# Mutating a minibinder against a Moraxella YcgN family protein

The target was a YcgN family cysteine cluster protein from Moraxella.

Target sequence: MISDEMRPRFWENYCLDELTDAEWEALCDGCGACCLVKFLDDDDAKYTEYTDVACQLLNTKTGHCQNYAERQRFVPDCIRLTAQMMPQMLWLPRHCAYKRLYLGQGLPAWHRLLKGTQNHGAGFAKVSVAGRCVSELGMSDADIERRVVKWVKP

Starting binder: QVIRLRPFGREEDQERVAREVARRLLRLGLAELSRYAPLPSEASRIVSVEAPRVRIDDRIVWSIILRDGDGRPVVRAVLDPREGELRFRRLVRA

Structure prediction before any mutation:
């Protein structure tokens, strides 16, 4: 019988595919960066280029999805990340807990799970999209091309 | 996919080469271009190309976009004249 409670230090004691749904969701830092429009190089994820243009469902002030539960009704291509998808998801931001753990790295030092707190440490502000992005609504491809940024990196 | 080119730094040369690369990609057509980049499943005949000059940080690159008759982007590439590279890429939303 396995409890649905979060196990002690689960991010370092278990493989990603062994995590409960609660443990999986707790890994997400809420930065919003994976919801940015991006250019992928299918041969090499290191050439991924992020823009500061955000998915239409993202609240640009908070960095959170405005309609998370029904997001696929409005953005059908929205990805629900799973452990099995990770080999194809190396374009994820460098700080993303899912990517870092898949690669055998630890959580970022500011991550609330490591701090044992409700809020992330100070370094989170450097990776959060809150207040640093604009909605994709009404933007042309040319507008998007001009908004590539360096503060999100794969 | 990456196509290697002779590196070049002069801006006049960069624009001229970017136009030449864009024109050559336009002439290749869907079958040949599929070897370098995944194409949309509903891709139709490519009829136009643009190659705007784009500043990314301290680099100048040329963003090449090939479009079909409905104006839909079919192929995207970036030409980096300093590195002598033409890289095919795709735009991903959310």
């Amino acid at each position: 019988m396995i409890s649905d409670e979060m196990r002690p230090r689960f991010w370092e004691n278990y493989c990603l595919d062994e995590l409960t749904d609660a443990e999986w969701e707790a890994l997400c830092d809420g930065c919003g960066a994976c919801c940015l429009v991006k250019f992928l190089d299918d041969d090499d994820a290191k050439y991924t280029e992020y823009t500061d243009v955000a998915c239409q469902l993202l609240n640009t002030k908070t960095g959170h999805c405005q309609n998370y539960a029904e997001r696929q009704r409005f953005v059908p291509d929205c990805i629900r990340l799973t452990a099995q998808m990770m080999p194809q998801m190396l374009w994820l931001p460098r700080h993303c807990a899912y990517k870092r753990l898949y690669l055998g790295q630890g959580l970022p030092a500011w991550h609330r799970l490591l701090k044992g707190t409700q809020n992330h440490g100070a370094g989170f502000a450097k990776v959060s999209v809150a207040g640093r992005c604009v909605s994709e609504l009404g933007m042309s491809d040319a507008d998007i091309e001009r908004r590539v940024v360096k503060w999100v990196k794969p | 996919q990456v196509i290697r080119l002779r590196p070049f730094g002069r801006e006049e040369d960069q624009e001229r080469v970017a136009r030449e690369v864009a024109r050559r990609l336009l002439r290749l057509g869907l079958a040949e271009l599929s070897r370098y980049a995944p194409l949309p499943s509903e891709a139709s005949r490519i009829v136009s190309v643009e190659a705007p000059r784009v500043r990314i940080d301290d680099r100048i690159v040329w963003s090449i976009i090939l479009r079909d008759g409905d104006g839909r982007p079919v192929v995207r590439a970036v030409l980096d004249p300093r590195e002598g590279e033409l890289r095919f890429r795709r735009l991903v939303r959310a």

Every structure and binding outcome here was predicted by computer, and none was measured.

## The C-terminal strand and the loops

We began with two loop mutations in the binder, P38Y and R93M. P38 had rested on the target's D42, while R93 lay against its V37 and formed salt bridges with E136 and D141. Against the starting design, the pair likely lost on binding. No reliable pose emerged. Methionine cannot form salt bridges, which may have mattered, but the tyrosine could also have been responsible.

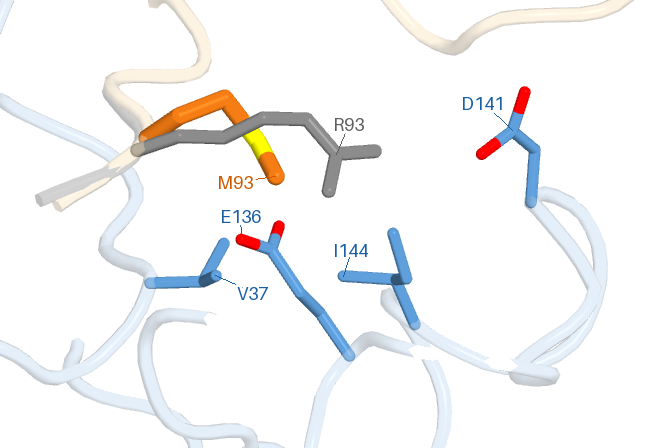
R93M with the target's V37, E136, D141 and I144, showing the old side chain in gray, the new one in orange and target residues in blue. In every panel, a dashed line is a polar contact in that particular model; only those that persist from model to model count as bonds in the text.

Next came R90K, in the binder's C-terminal strand. R90 had a backbone hydrogen bond to the target's L40, packed against L40 and D42, and paired with D42's charge. Predicted binding was weaker, and the placement uncertain. Lysine kept the positive charge, so arginine's reach or its flat guanidinium group may have counted.

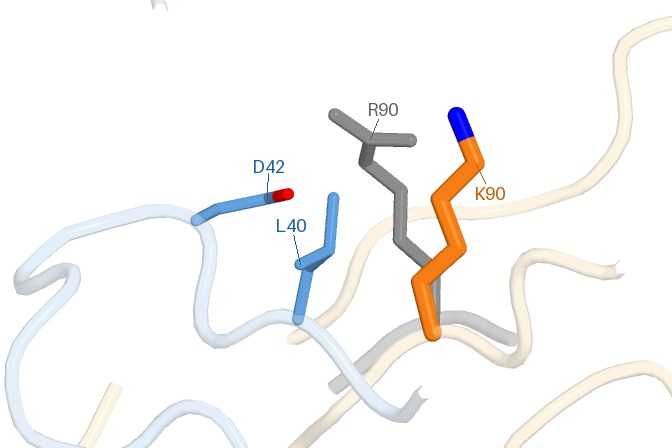
R90K beside the target's L40 and D42.

One position along, L91K replaced a leucine lying on the target's V37 and F39. The binder's predicted affinity rose, and this became the running best. K91 kept that packing and added a salt bridge to the target's D141. Lysine probably suited the spot because its hydrocarbon stem could cover a greasy patch while its tip reached an acid.

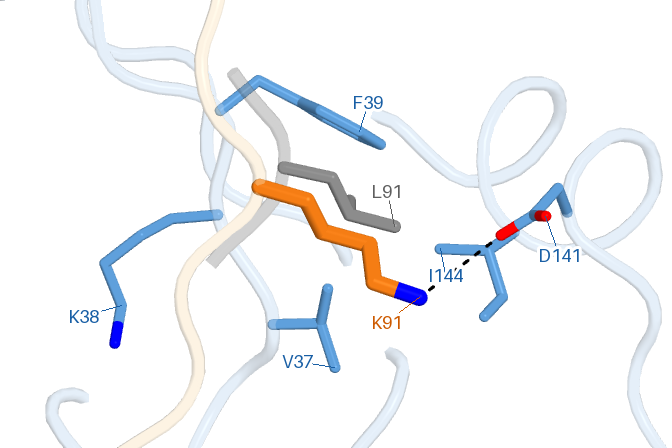
L91K with the target's V37, K38, F39, D141 and I144.

We then had S63E with R90E. S63, in the third strand, hydrogen-bonded to the target's E145, and R90 still held L40 and D42. Against the running best, this design likely lost heavily. It had no dependable pose, but both mutations put an acid where the binder had faced an acid, so repulsion was a reasonable guess.

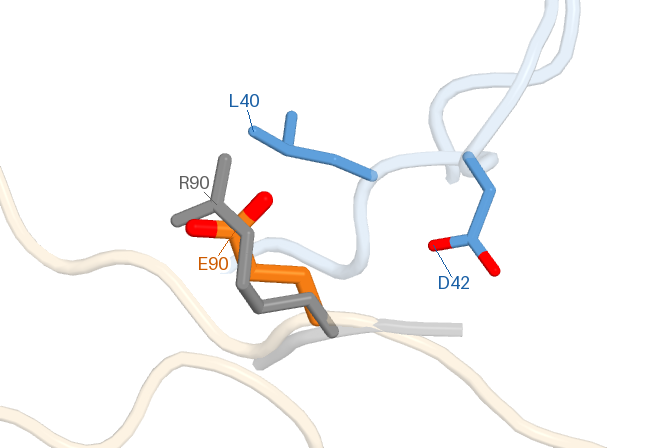
R90E beside the target's L40 and D42.

P7I changed a loop proline with no lasting target contact. Binding was predicted to be weaker. The isoleucine made no steady contact either, yet the binder's distant A94 lost its hold on the target's C35 and I79. Local contacts did not explain this.

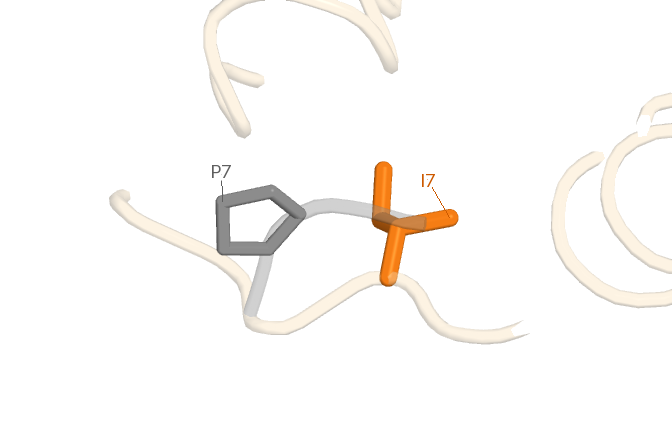
P7I, with the old binder laid onto the new pose and no target residue close enough to draw.

Back in the C-terminal strand, F88V shrank a side chain that only grazed the target's L40 and D41. Predicted affinity fell sharply, and the model could not place the binder with confidence. Perhaps the ring had supported the binder's own fold.

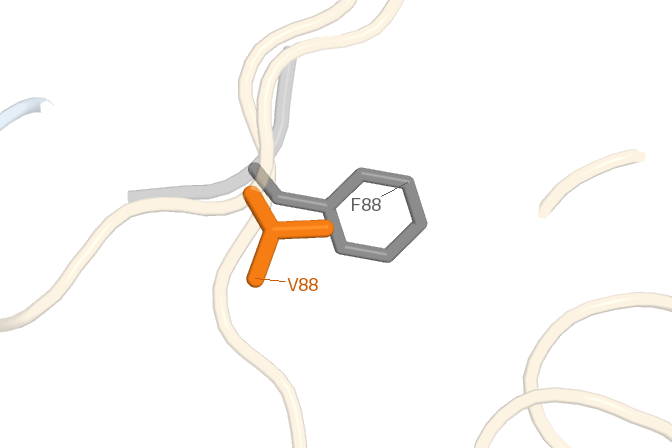
F88V, with no target residue close enough to draw.

## The face of the sheet

The next design combined I56R in the second strand with R76Y in the fourth. I56 packed against the target's V148, and R76 formed a salt bridge with its D141. Against the running best, the pair likely won by a wide margin, and both were carried forward.

R56 still touched V148, but also formed salt bridges with the target's E49 and E145 and hydrogen-bonded to the E145 backbone. Y76 lay against F39 and D141, hydrogen-bonding to the latter. Each seemed to combine packing with a polar partner, though their contributions could not be separated.

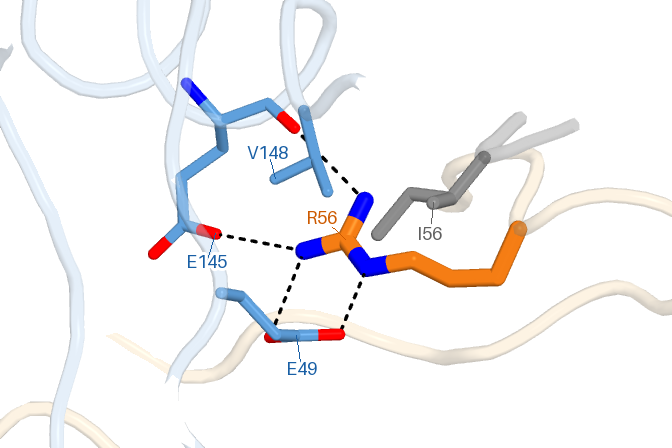
I56R with the target's E49, E145 and V148.

## The two ends of the chain

V2A came with R87V. In the binder's first strand, V2 merely brushed the target's D41, whereas R87, in the C-terminal strand, formed a salt bridge with D41 and leaned on Y47. Predicted binding was much weaker. A2 had no steady contact, and V87 scarcely reached D41. Losing arginine's charge and length was the more obvious explanation, although it was not isolated.

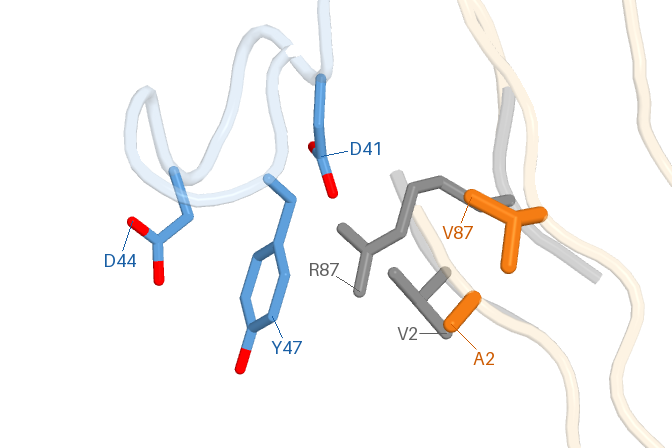
R87V and V2A, with the target's D41, D44 and Y47.

A94V enlarged the binder's terminal residue, which touched the target's C78 and shared a backbone hydrogen bond with I79. Expected affinity held steady, and alanine stayed. V94 packed on C78 and I79, with its backbone now bonded to C34, apparently an even trade.

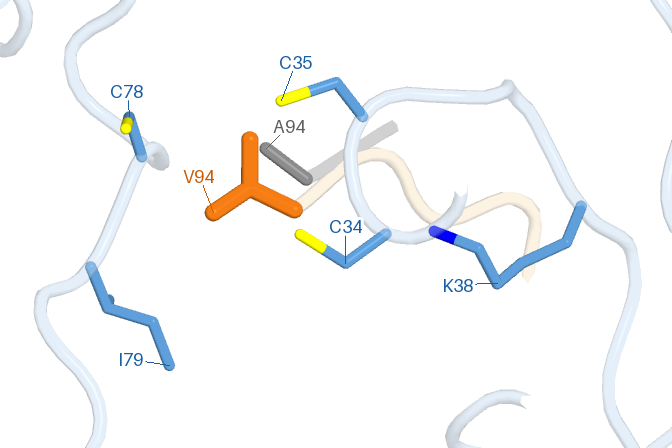
A94V among the target's C34, C35, K38, C78 and I79.

Then came Q1G with P73A. Q1's backbone hydrogen-bonded to the target's D43, and P73, in a loop, lightly touched D141. The pair likely beat the running best on binding and took its place. G1 bonded to both D41 and D43, while A73 remained marginal. Glycine's flexibility may have let the terminus settle against this acidic loop, but either mutation could have helped.

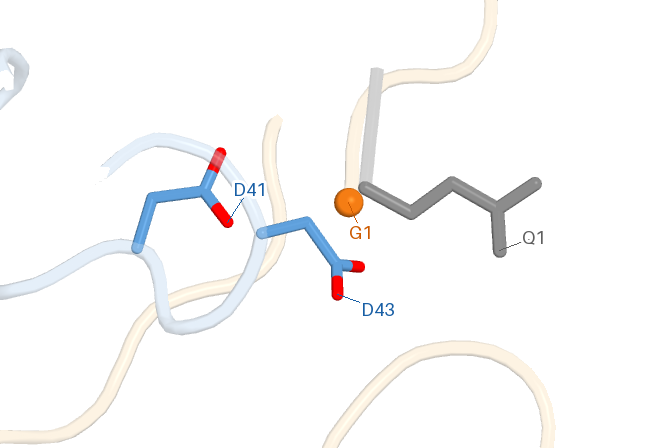
Q1G beside the target's D41 and D43.

## Opposite the target's C-terminal helix

P52V and S63A changed the second and third strands, where P52 sat on the target's A142 and S63 on its E145. Predicted binding was stronger, so both joined the running best. V52 reached R146 as well as A142, and A63 kept the contact with E145. Valine suits a strand better than proline does, and these compact side chains may together have fitted the helix more snugly.

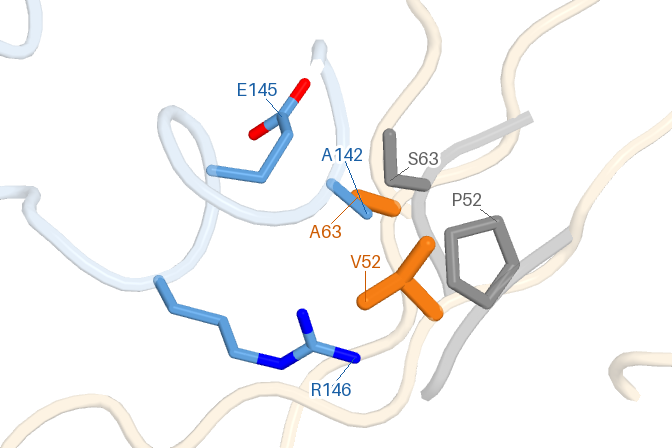
P52V and S63A with the target's A142, E145 and R146.

## Along the C-terminal strand again

R87Y and R90L replaced the arginines paired with the target's D41 and D42, respectively. Modelled affinity fell. Y87 hydrogen-bonded to the target's E49 instead, and L90 kept only the backbone bond to L40. The new hydrogen bond presumably could not make up for the lost charge pairing.

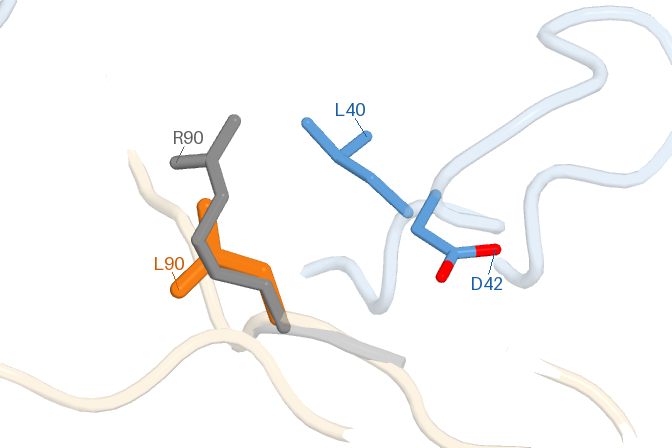
R90L beside the target's L40 and D42.

R89F with R93F exchanged arginines for aromatic rings. R89 lay on the target's F39 and L40 and bridged to E49 and E145, while R93 paired with D77 and E136. Against the running best, this design likely lost on binding. F89 packed on F39, L40 and D41, and F93 on V37 and E136, but the salt bridges were gone. Packing alone seemed a poor substitute on so acidic a surface.

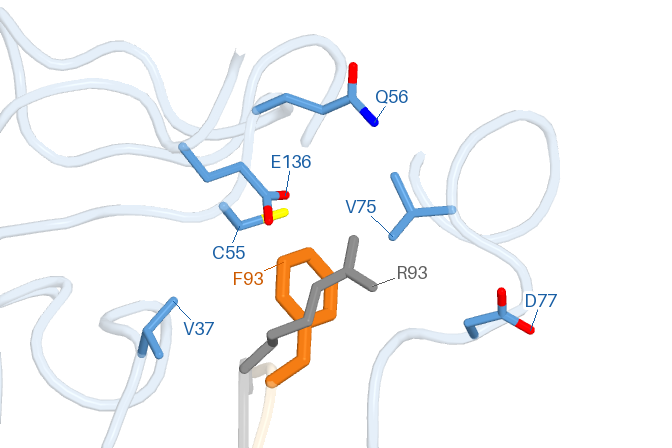
R93F with the target's V37, C55, Q56, V75, D77 and E136.

F88Y added a hydroxyl to the binder's ring at the fringe of the target's L40 and D41. Predicted binding was weaker. Y88 stayed just as peripheral, so its contacts offered no explanation. Together with F88V, this suggested that the binder itself needed phenylalanine's size and nonpolar character here.

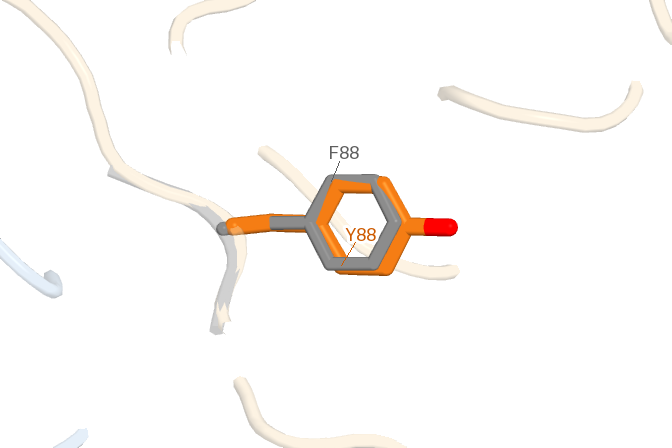
F88Y, with no target residue close enough to draw.

V92F arrived with A94G. V92 packed on the target's L40 and made a backbone hydrogen bond to K38, while A94 touched C78 and bonded to I79. Predicted affinity hardly moved, and neither mutation was kept. Both backbone bonds survived. F92 spread across K38, L40, I79 and W91, while G94 gave up C78. The effects may have cancelled, or these side chains may have mattered little.

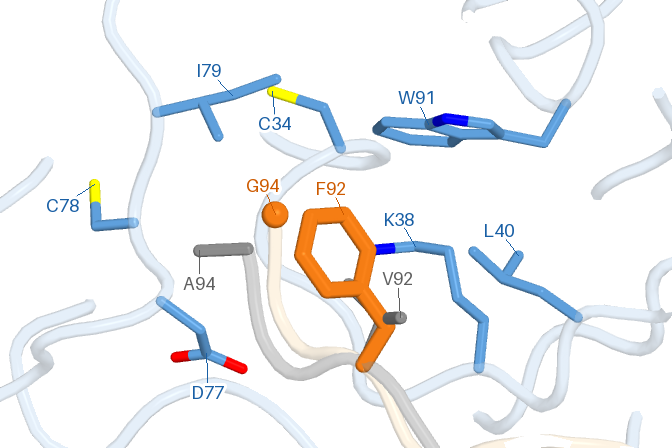
V92F and A94G among the target's C34, K38, L40, D77, C78, I79 and W91.

## Around the target's E49 and E136

R56M was combined with R90L. R56 paired with the target's E49 and touched V148, and R90 paired with D42. Against the running best, the design likely lost badly. M56 packed on E49 and V148, and L90 on L40, but neither could form a salt bridge. The loss exceeded that of the earlier design containing R90L, hinting that the charge at 56 mattered without proving it.

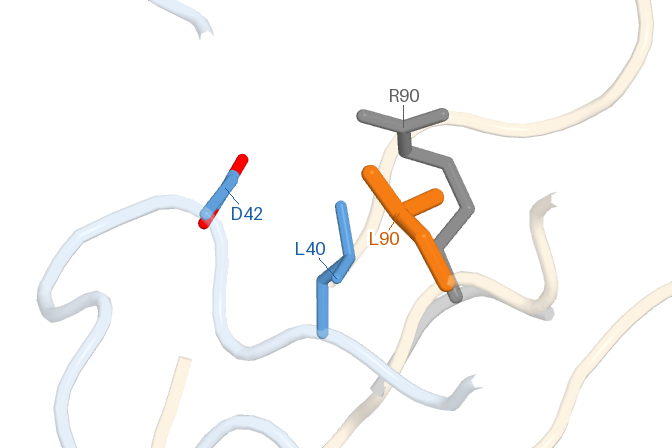
R90L with the target's L40 and D42.

In V2E with A63Y, the binder's V2 had skimmed the target's D41, and A63 had sat against E145. Binding was predicted to be far weaker. E2 found no steady partner. Y63 hydrogen-bonded to the target's E49, but the binder's R56, Y76 and R87 each lost packing. The ring may have crowded the interface, and the glutamate may have been repelled by the acidic loop.

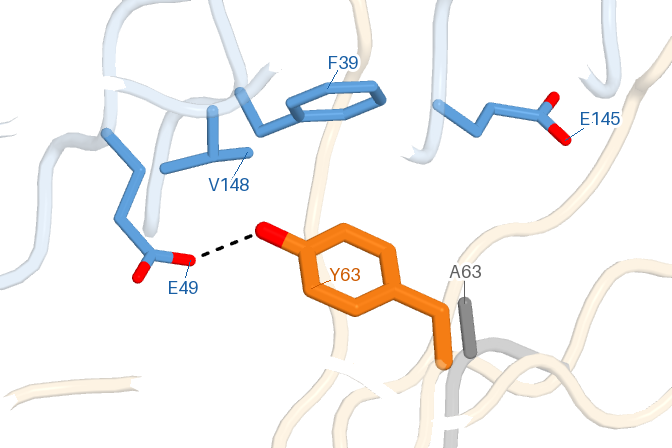
A63Y with the target's F39, E49, E145 and V148.

R93K altered the loop arginine paired with the target's D77 and E136. Expected affinity was about the same, and arginine stayed. K93 lost D77 but kept the E136 salt bridge and packed on V37, V75 and E136. Here, unlike at position 90, either positive side chain seemed to serve.

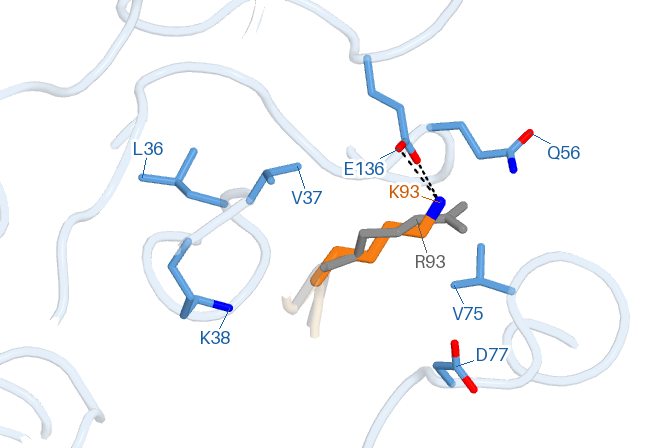
R93K with the target's L36, V37, K38, Q56, V75, D77 and E136.

## What this target wants

The best design overall carried Q1G, P52V, I56R, S63A, P73A, R76Y and L91K. It was predicted to bind far better than the starting design, with a confidently modelled interface.

Final binder: GVIRLRPFGREEDQERVAREVARRLLRLGLAELSRYAPLPSEASRIVSVEAVRVRRDDRIVWAIILRDGDGRAVVYAVLDPREGELRFRRKVRA

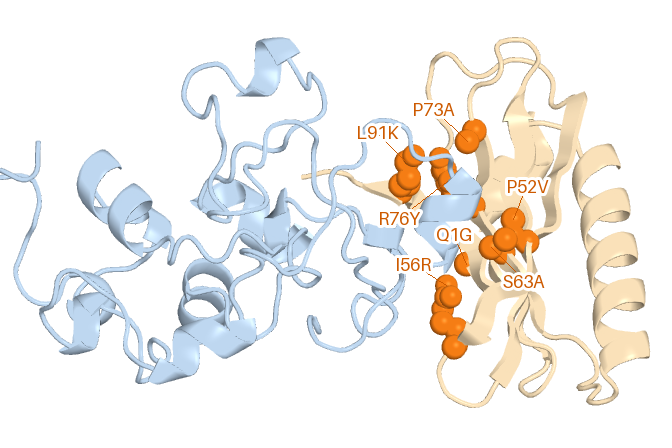
The whole final complex, with the target pale blue, the binder pale orange and side chains that differ from the start as orange spheres.

The predictions favored a binder strand paired with the target's strand, with the backbones of R90 and V92 bonded to the target's L40 and K38. Around it they favored long, positive side chains: the binder's R87 for the target's D41, R90 for D42, R56 for E49, R89 for E49 and E145, K91 for D141, and arginine or lysine at 93 for E136. Of these, only positions 90, 91 and 93 were tested alone.

They also favored the binder's Y76 against the target's F39 and D141, compact residues at 52 and 63 facing the helix, and G1 with A73, though each arrived in a pair. Positions 92 and 94 appeared tolerant.

The predictions argued against acids facing the target's acids, bulk at binder position 63, and exchanging the C-terminal strand's arginines for neutral residues. They also favored keeping the binder's P7 and F88, which mattered despite having little or no contact with the target.